The target is an XRE family transcriptional regulator from an unclassified Mesorhizobium.

Target sequence: MQSTDIIDTVNAVLRSTRTRQRELAEFCRVTQGHVSKVLSRKVPPSAGLEADLADWLVKADSTATASGSELEEAMSRLRNAPEEHRMHILHILNNLSALV

Starting antibody Fv, with heavy (HC) and light (LC) chains each numbered sequentially: VH: DVQLQESGPSLVKPSQTLSLTCSVTGDSVSRRLWSWIRKFPGNRLEYMGFVYFLGYTHYNPSLKSRISITRDTSKNQYYLDLNSVTTEDTATYYCANGQYAYWGQGTLVTVSA VL: DIVLTQSPATLSVTPGNSVSLSCRASQSVDIDLHWYQQKSHESPRLLIKYAENLLSGIPSRFSGSGSGTDFTLSINSVETEDFGMYFCQQDTTNSRTFGGGTKLEIK

Predicted starting complex, target first:
């Protein structure tokens, strides 16, 4: 296995972060229809789009820092937070969950 | 917490391959973006490349013909190979996560005959 | 490639005084500009992400500003532990370039 294809990687990251193709298309400044064709391998990405997809992967990793084990660790810290802060923390979590 | 540690030789001869290992604890090599950066004498920092989800790699264009970054998910390690080194590759080599929030301690590699 | 030019190269300051460090990009990096501190014999330490966002555990005397091509790291009332190298870094392309650094030293 020489290297992983960028299309496979982008598709897997979209799934794991639950990111919509529209958001990726906006990042890459192309239409969602074009992104859909590229991600389904109906058309190859241009060199420019391929670079934008790679840039997006870096950004997706940054936003994913709160997922997986880091998210679980953060939730544990929140459960152990001082009682005077718990209602404020709960409101923040509710606001964040509304974004998904 | 995430910890990274570089290991490998401190001296490499010109024309040889510089090979380094980064050992990661506290997070998974298989799920995150992991980077190599180097610092030259004179304090210049250079991004070298990263390995990411499913083994996807990206390299600094200035190094593209000489660099290879690989990983072993069962050992939770990732690796740097830099081929055909010269004395200009003498630097302190760091592994770091994708956000550069966690860095290894760095390892000085001297390229000398 | 995007070039990040930091100025001044060296900045001498008496502790207690405030300073500003400049980072200029050769083309717009929007807000994808980050600041690092590196003291002697230590690894770089991330201070600020996305131009203005101070990381947890970094003293509030540090702040960042700017967007596009011109960015500033400010240290209000410099303390002796703040001396060292400061680097900016951009993430708008996969080149992920660093500035040349500013050395902050005691006057």
């Amino acid at each position: 296995m020489q290297s992983t294809d960028i299309i496979d990687t982008v598709n897997a990251v979209l799934r794991s972060t639950r990111t919509r193709q529209r958001e990726l298309a906006e990042f890459c400044r192309v239409t969602q229809g074009h992104v859909s064709k590229v991600l389904s391998r109906k058309v190859p990405p241009s060199a420019g789009l391929e670079a934008d997809l790679a840039d997006w992967l870096v950004k997706a990793d940054s936003t994913a820092t709160a997922s997986g084990s880091e998210l679980e660790e953060a939730m544990s810290r929140l459960r152990n937070a001082p009682e005077e802060h718990r209602m404020h923390i709960l409101h923040i979590l509710n606001n964040l969950s509304a974004l998904v | 917490d995430v910890q990274l540690q570089e290991s490998g030789p401190s001296l490499v001869k010109p024309s040889q391959t510089l090979s380094l290992t980064c050992s990661v604890t506290g997070d998974s090599v298989s799920r995150r973006l992991w980077s190599w950066i180097r610092k030259f004498p004179g304090n210049r920092l250079e991004y070298m490349g990263f390995v990411y989800f499913l083994g996807y790699t990206h390299y600094n264009p200035s190094l593209k013909s000489r660099i290879s970054i690989t990983r072993d998910t069962s050992k939770n390690q990732y690796y740097l190979d830099l081929n055909s080194v010269t004395t200009e590759d003498t630097a302190t080599y760091y592994c770091a996560n994708g956000q550069y929030a966690y860095w290894g301690q760095g390892t000085l590699v001297t390229v000398s005959a | 490639d995007i070039v990040l030019t930091q100025s001044p190269a060296t900045l001498s300051v008496t502790p207690g005084n405030s300073v500003s460090l400049s980072c200029r990009a050769s083309q717009s990096v929007d807000i994808d500009l980050h600041w690092y501190q590196q003291k002697s014999h230590e690894s770089p330490r991330l201070l600020i992400k996305y131009a203005e966002n101070l990381l947890s555990g970094i003293p509030s005397r540090f702040s960042g500003s700017g967007s596009g091509t011109d960015f500033t790291l400010s240290i209000n009332s410099v303390e002796t532990e703040d001396f060292g190298m400061y680097f900016c870094q951009q993430d708008t392309t996969n080149s992920r370039t660093f500035g040349g650094g500013t050395k902050l030293e005691i006057k």

All structures and binding effects described here come from calculation rather than experiment.

The first variant combines HC Y100M, LC T93K and LC N94V, and predicted binding is stronger. In CDR-L3, T93 only grazes target D55, whereas the longer, positively charged K93 forms a salt bridge with it. V94 keeps the backbone hydrogen bond to D55 and trades packing against that acid for target V58, a natural partner for a nonpolar side chain. HC position 100 has no steady contact either way, and HC L54 loses its hold on target T4. The CDR-L3 changes plausibly explain the gain, and this variant becomes the incumbent, the best design so far.

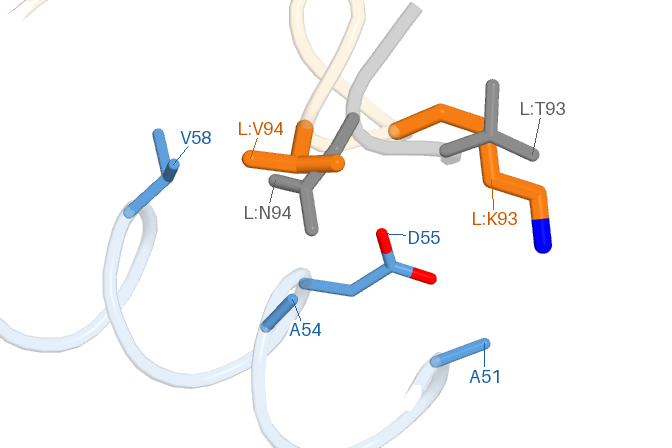
LC N94V and T93K near target A54, D55 and V58, with old side chains gray, new ones orange and target residues blue. Here and below, any dashes link polar atoms that lie close in one sampled model; the text follows the consensus of the predictions, so the two can differ.

HC Q99R with LC T92L and R96T comes out behind in the prediction. In CDR-H3, Q99 hydrogen-bonds to the backbone of target S62 and rests against S62 and T65, while the arginine here makes only glancing contacts. LC L92 gains a backbone hydrogen bond to target K59, but T96 loses the light touch of R96 on target V58. Either loss could matter, and the incumbent stays.

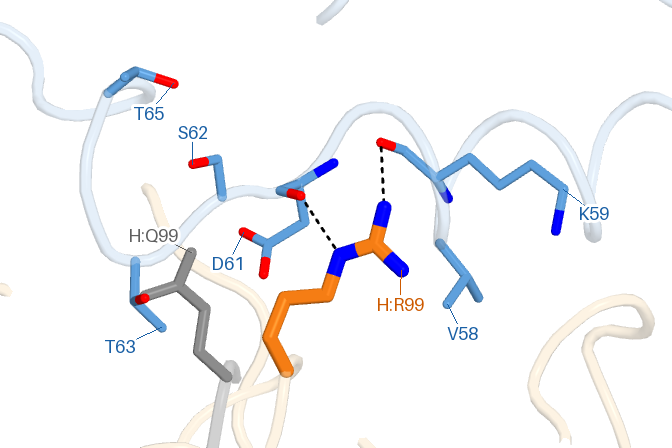
HC Q99R among target K59, D61, S62 and T65.

The combination of HC Y52R, HC Y56M and LC T92S is strongly disfavored by the calculation, which finds no reliable binding pose. In the incumbent, these CDR-H2 tyrosines lie against two target helices, Y52 on V13, L57 and D61, and Y56 on I6, T9 and L57. Broad rings suit this largely nonpolar surface, and flexible replacements probably cover it poorly.

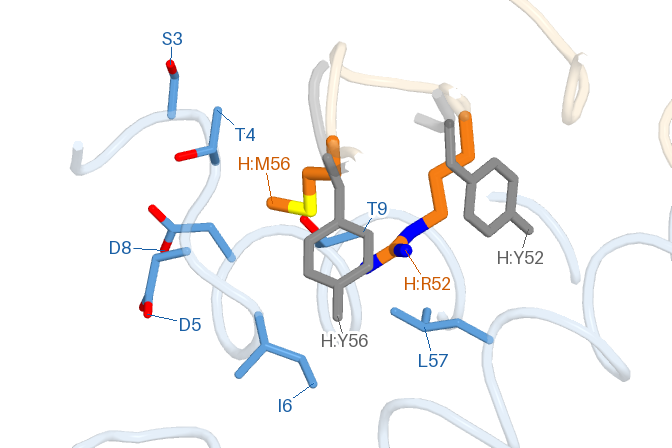
HC Y52R and Y56M, laid onto the incumbent's pose, near target I6, T9 and L57.

With HC F50H, L54K and G55A, predicted binding is much weaker, and the complex cannot be placed with confidence. F50 normally meets target V58, a contact that the more polar histidine may serve less well. Lysine at 54 might seem a match for target D8, where L54 rests, but any such benefit fails to rescue the combination.

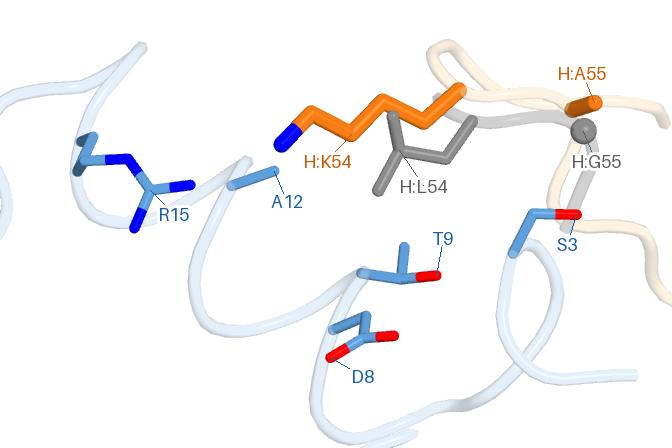
HC L54K and G55A, superimposed on the incumbent's pose, beside target D8, T9 and A12.

HC R32Y, F53N and Y56A together are predicted to be severely damaging. No dependable pose remains. The mutations remove the CDR-H1 charge that pairs with target D61, the ring lying on target A12, V13 and S16, and the ring covering target I6, T9 and L57, so the cause cannot be narrowed to one.

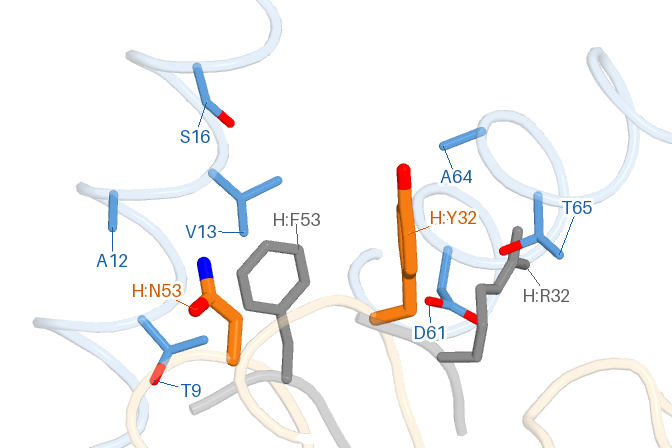
HC R32Y and F53N with target A12, V13, S16 and D61.

Introducing HC F53Y and L54Y weakens predicted binding. Y53 keeps the phenylalanine's packing and adds a hydrogen bond to target S16. Y54 extends from target D8 to A12 and bonds through its backbone to T4, while HC R32 slips off target A64. These contacts do not explain the decline, a reminder that added hydrogen bonds need not improve a design.

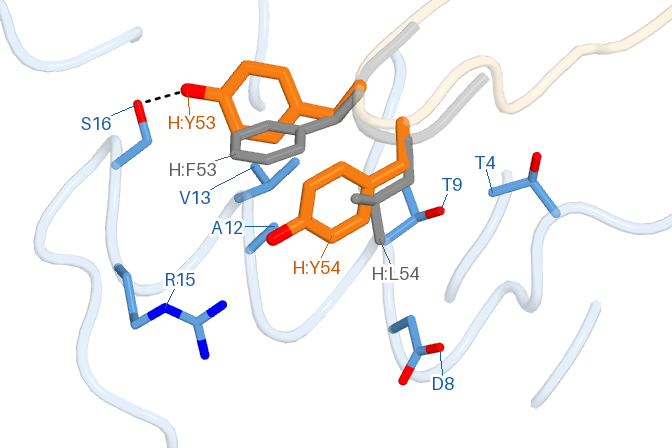
HC F53Y and L54Y along target T4, D8, A12 and S16.

The pair HC F50S and L54S is disfavored by the calculation. S54 finds a hydrogen bond to target T9, but S50 no longer reaches target V58. The pose shifts, and HC Y52 loses its packing on target V13 and D61. The missing ring at 50 may cost more than the new bond returns.

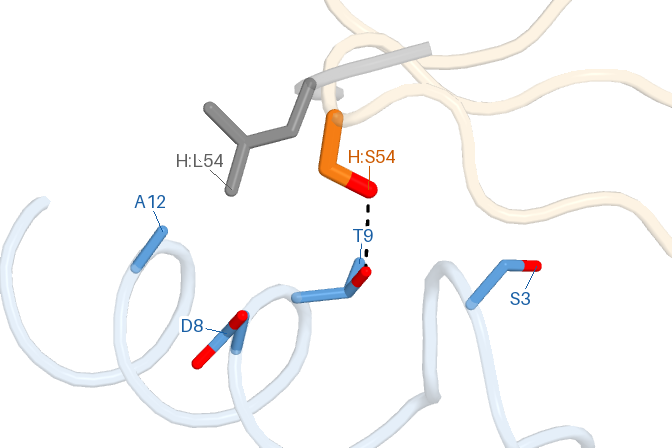
HC L54S near target D8, T9 and A12.

A variant carrying HC L54F and Y56N falls far behind in the prediction and has no trustworthy pose. Asparagine is small and polar, a poor substitute for a ring against target I6 and L57, and a new ring at 54 apparently cannot compensate.

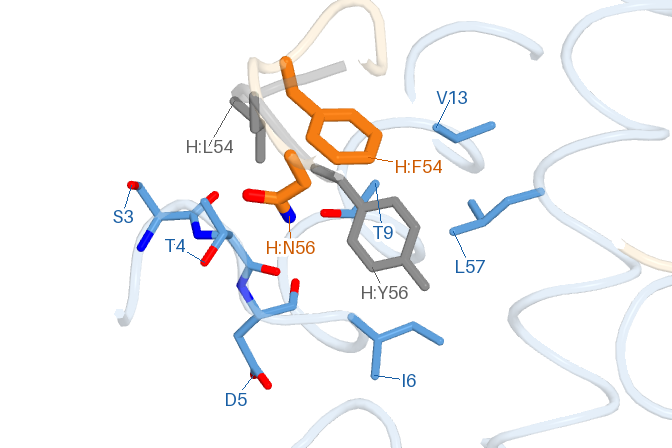
HC L54F and Y56N, placed on the incumbent's pose, near target I6, T9 and L57.

HC R32K, HC Q99T and LC D32T are predicted to be tolerated, ranking about level with the incumbent, which is retained. HC K32 only brushes target D61, and LC T32 gives up the salt bridge to target K59. HC T99 still packs against target S62 and T65 but lacks the glutamine's hydrogen bond. That so much can be lost at little cost suggests that these polar contacts, perhaps because water competes for them, contribute only modestly.

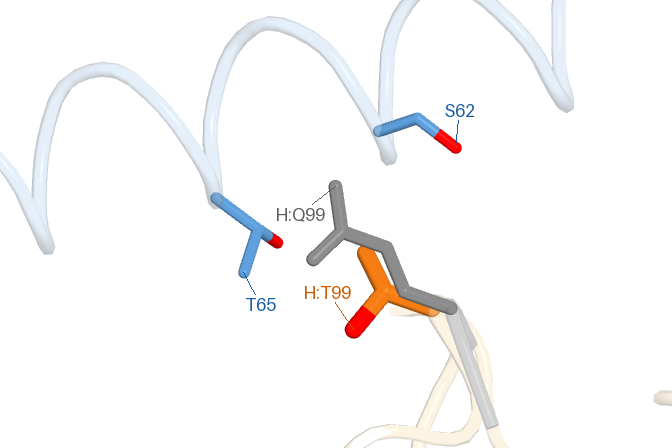
HC Q99T beside target S62 and T65.

HC L54T with LC D91V comes out ahead in the prediction and becomes the incumbent. Where leucine leans on the charged target D8, threonine both packs against and hydrogen-bonds to target T9. Serine made similar contacts in a losing variant, but here HC F50 is intact. LC position 91 only skims target K59 before and after, and HC R32 and F53 lose packing on target A64 and A12, respectively. The T9 contact is the more visible explanation, though the mutations are not separated.

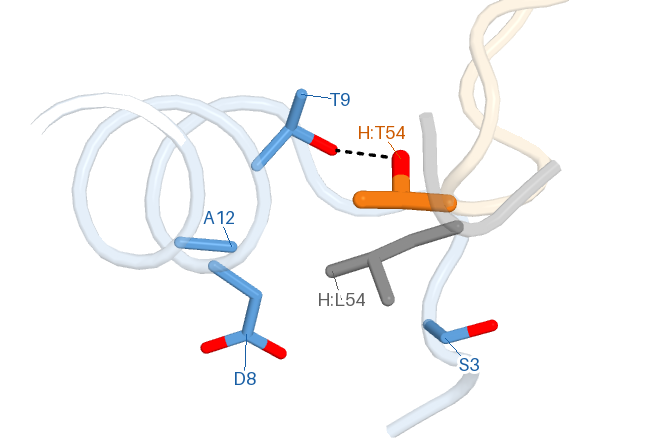
HC L54T with target D8, T9 and A12.

Adding HC Q99R, HC A101D and LC T92L is predicted to be advantageous, and all three are carried forward. R99 keeps the interactions with target S62 and extends a hydrogen bond to the backbone of target A64, just past the helix end, where exposed carbonyls suit a long donor. HC R32 gains a salt bridge with target D61, while HC D101 has no steady contact and LC L92 hardly any. Q99R and T92L appeared earlier in a disfavored variant, so context matters: this time LC R96 is retained, and HC T54, HC D101 and LC V91 are present.

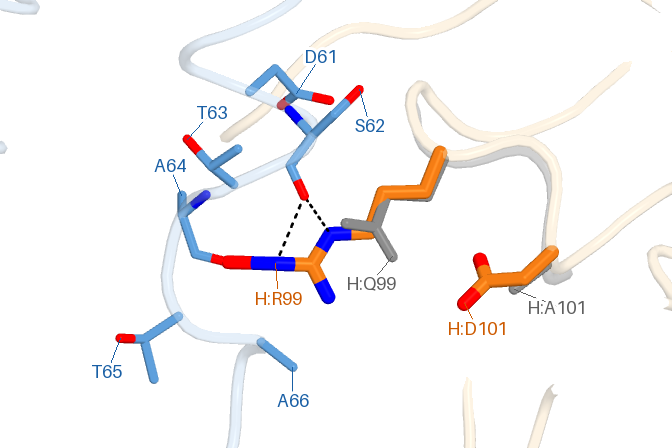
HC Q99R and A101D near target S62, A64 and T65.

Predicted binding is weaker with HC L33I, LC Y50F and LC R96T. I33 preserves packing on target V58 and D61 but loses the backbone hydrogen bond to D61, perhaps because its branching near the main chain alters the fit. LC position 50 stays marginal, and T96 abandons target V58. Both variants containing R96T fall behind, which points to a role for the arginine without proving it.

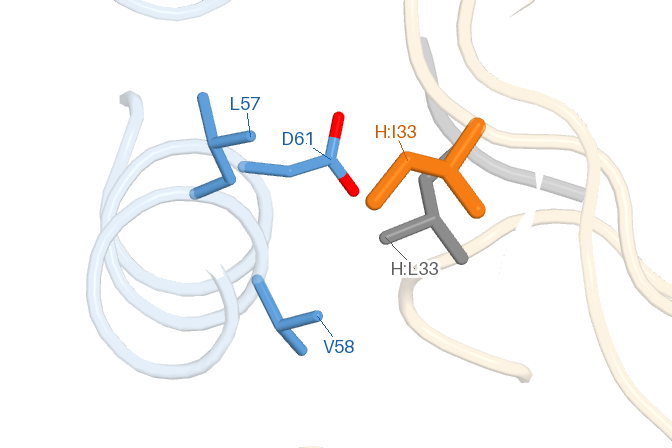
HC L33I against target L57, V58 and D61.

The calculation heavily disfavors HC L33W with LC K93L and V94L, yielding no convincing pose. Tryptophan may be too large for the leucine's place against target V58 and D61. Meanwhile, LC L93 cannot form a salt bridge to target D55, and L94 adds bulk beside target A54.

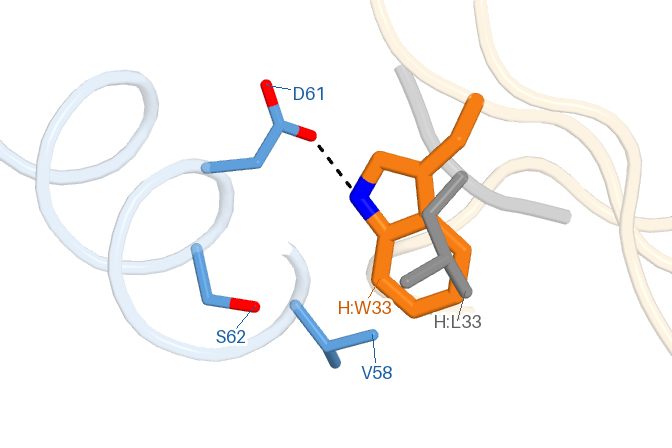
HC L33W near target V58, D61 and S62.

HC G26Q and Y56N make predicted binding far weaker, again without a settled pose. G26 has no steady target contact, so the lost tyrosine packing on target I6, T9 and L57 is the likelier cause, although replacing a glycine can disturb a loop. Every variant that replaces Y56 loses its pose.

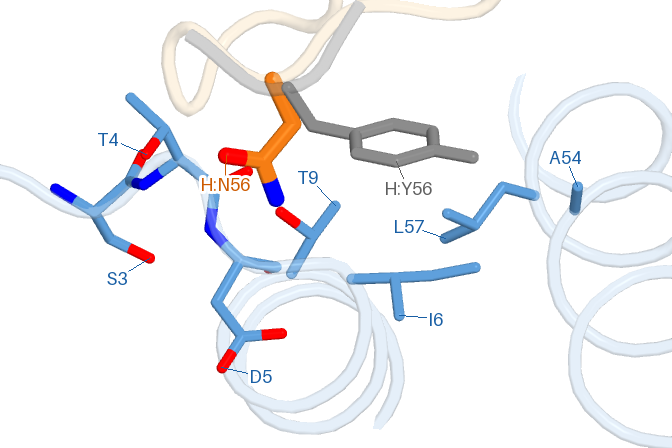
HC Y56N, overlaid on the incumbent's pose, near target I6, T9 and L57.

HC Y52W and R99F together come out far behind in the prediction. W52 still covers target T9, V13 and L57 and reaches D61, but the tyrosine's hydrogen bond to the L57 backbone disappears. F99 lies along target S62, T65 and A66 and cannot donate the arginine's hydrogen bonds. Extra packing seems a poor exchange for these bonds to the target's main chain.

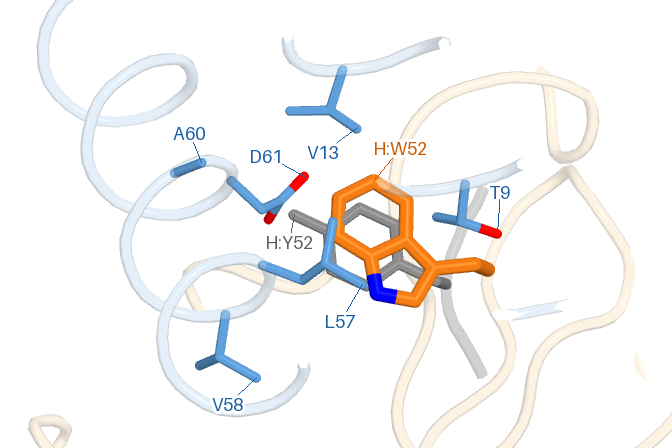
HC Y52W with target T9, V13, L57 and D61.

The set HC R31K, Y52F and G55F is predicted to be highly damaging. F52 packs much like tyrosine but lacks its hydroxyl, and the bond to the backbone of target L57 is again lost. F55 only grazes the target's N-terminus, position 31 makes no steady contact, and HC R32 loses its salt bridge to target D61. The hydroxyl may matter, but so may the glycine's flexibility.

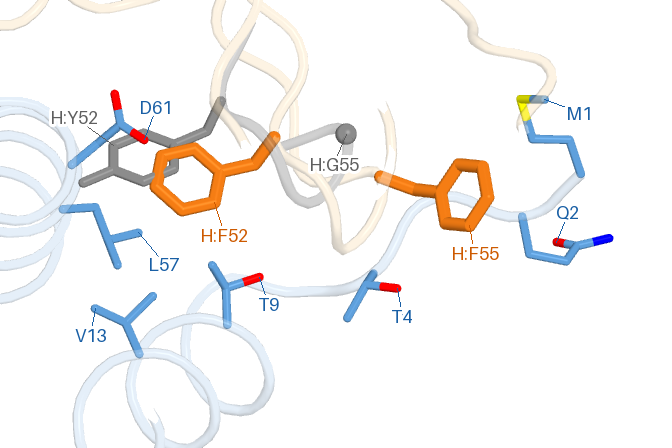
HC Y52F and G55F near target M1, T4, V13 and L57.

The best design overall carries HC L54T, Q99R, Y100M and A101D, with LC D91V, T92L, T93K and N94V. Its predicted binding is much stronger than that of the starting Fv, and its interface is modelled with moderate confidence.

Final sequence: VH: DVQLQESGPSLVKPSQTLSLTCSVTGDSVSRRLWSWIRKFPGNRLEYMGFVYFTGYTHYNPSLKSRISITRDTSKNQYYLDLNSVTTEDTATYYCANGRMDYWGQGTLVTVSA VL: DIVLTQSPATLSVTPGNSVSLSCRASQSVDIDLHWYQQKSHESPRLLIKYAENLLSGIPSRFSGSGSGTDFTLSINSVETEDFGMYFCQQVLKVSRTFGGGTKLEIK

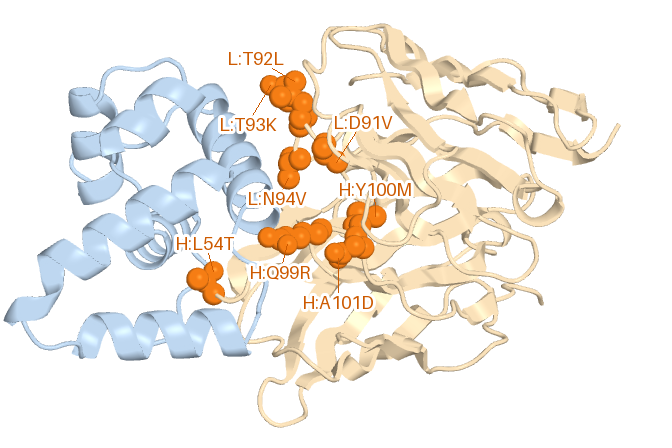
The whole final complex, with the target pale blue, the binder pale orange and the side chains that differ from the start as orange spheres.

The predictions favor a binder that covers the target's helical patch of I6, T9, V13, L57 and V58 with aromatic rings. HC Y56 has the strongest support, followed by Y52, with phenylalanines at HC 50 and 53. They also favor leucine at HC 33 and arginine at LC 96 against target V58, and a compact valine at LC 94 beside target A54. Around this core, the preferred polar partners are threonine at HC 54 for target T9, lysine at LC 93 for target D55, and arginine at HC 99 for the backbone of target S62 and A64. The salt bridges from HC R32 and LC D32 appear more negotiable. The calculations argue against replacing either CDR-H2 tyrosine, shrinking HC F50, or adding bulk at HC 33, 54 or 55, though each warning rests on mutations made in combination.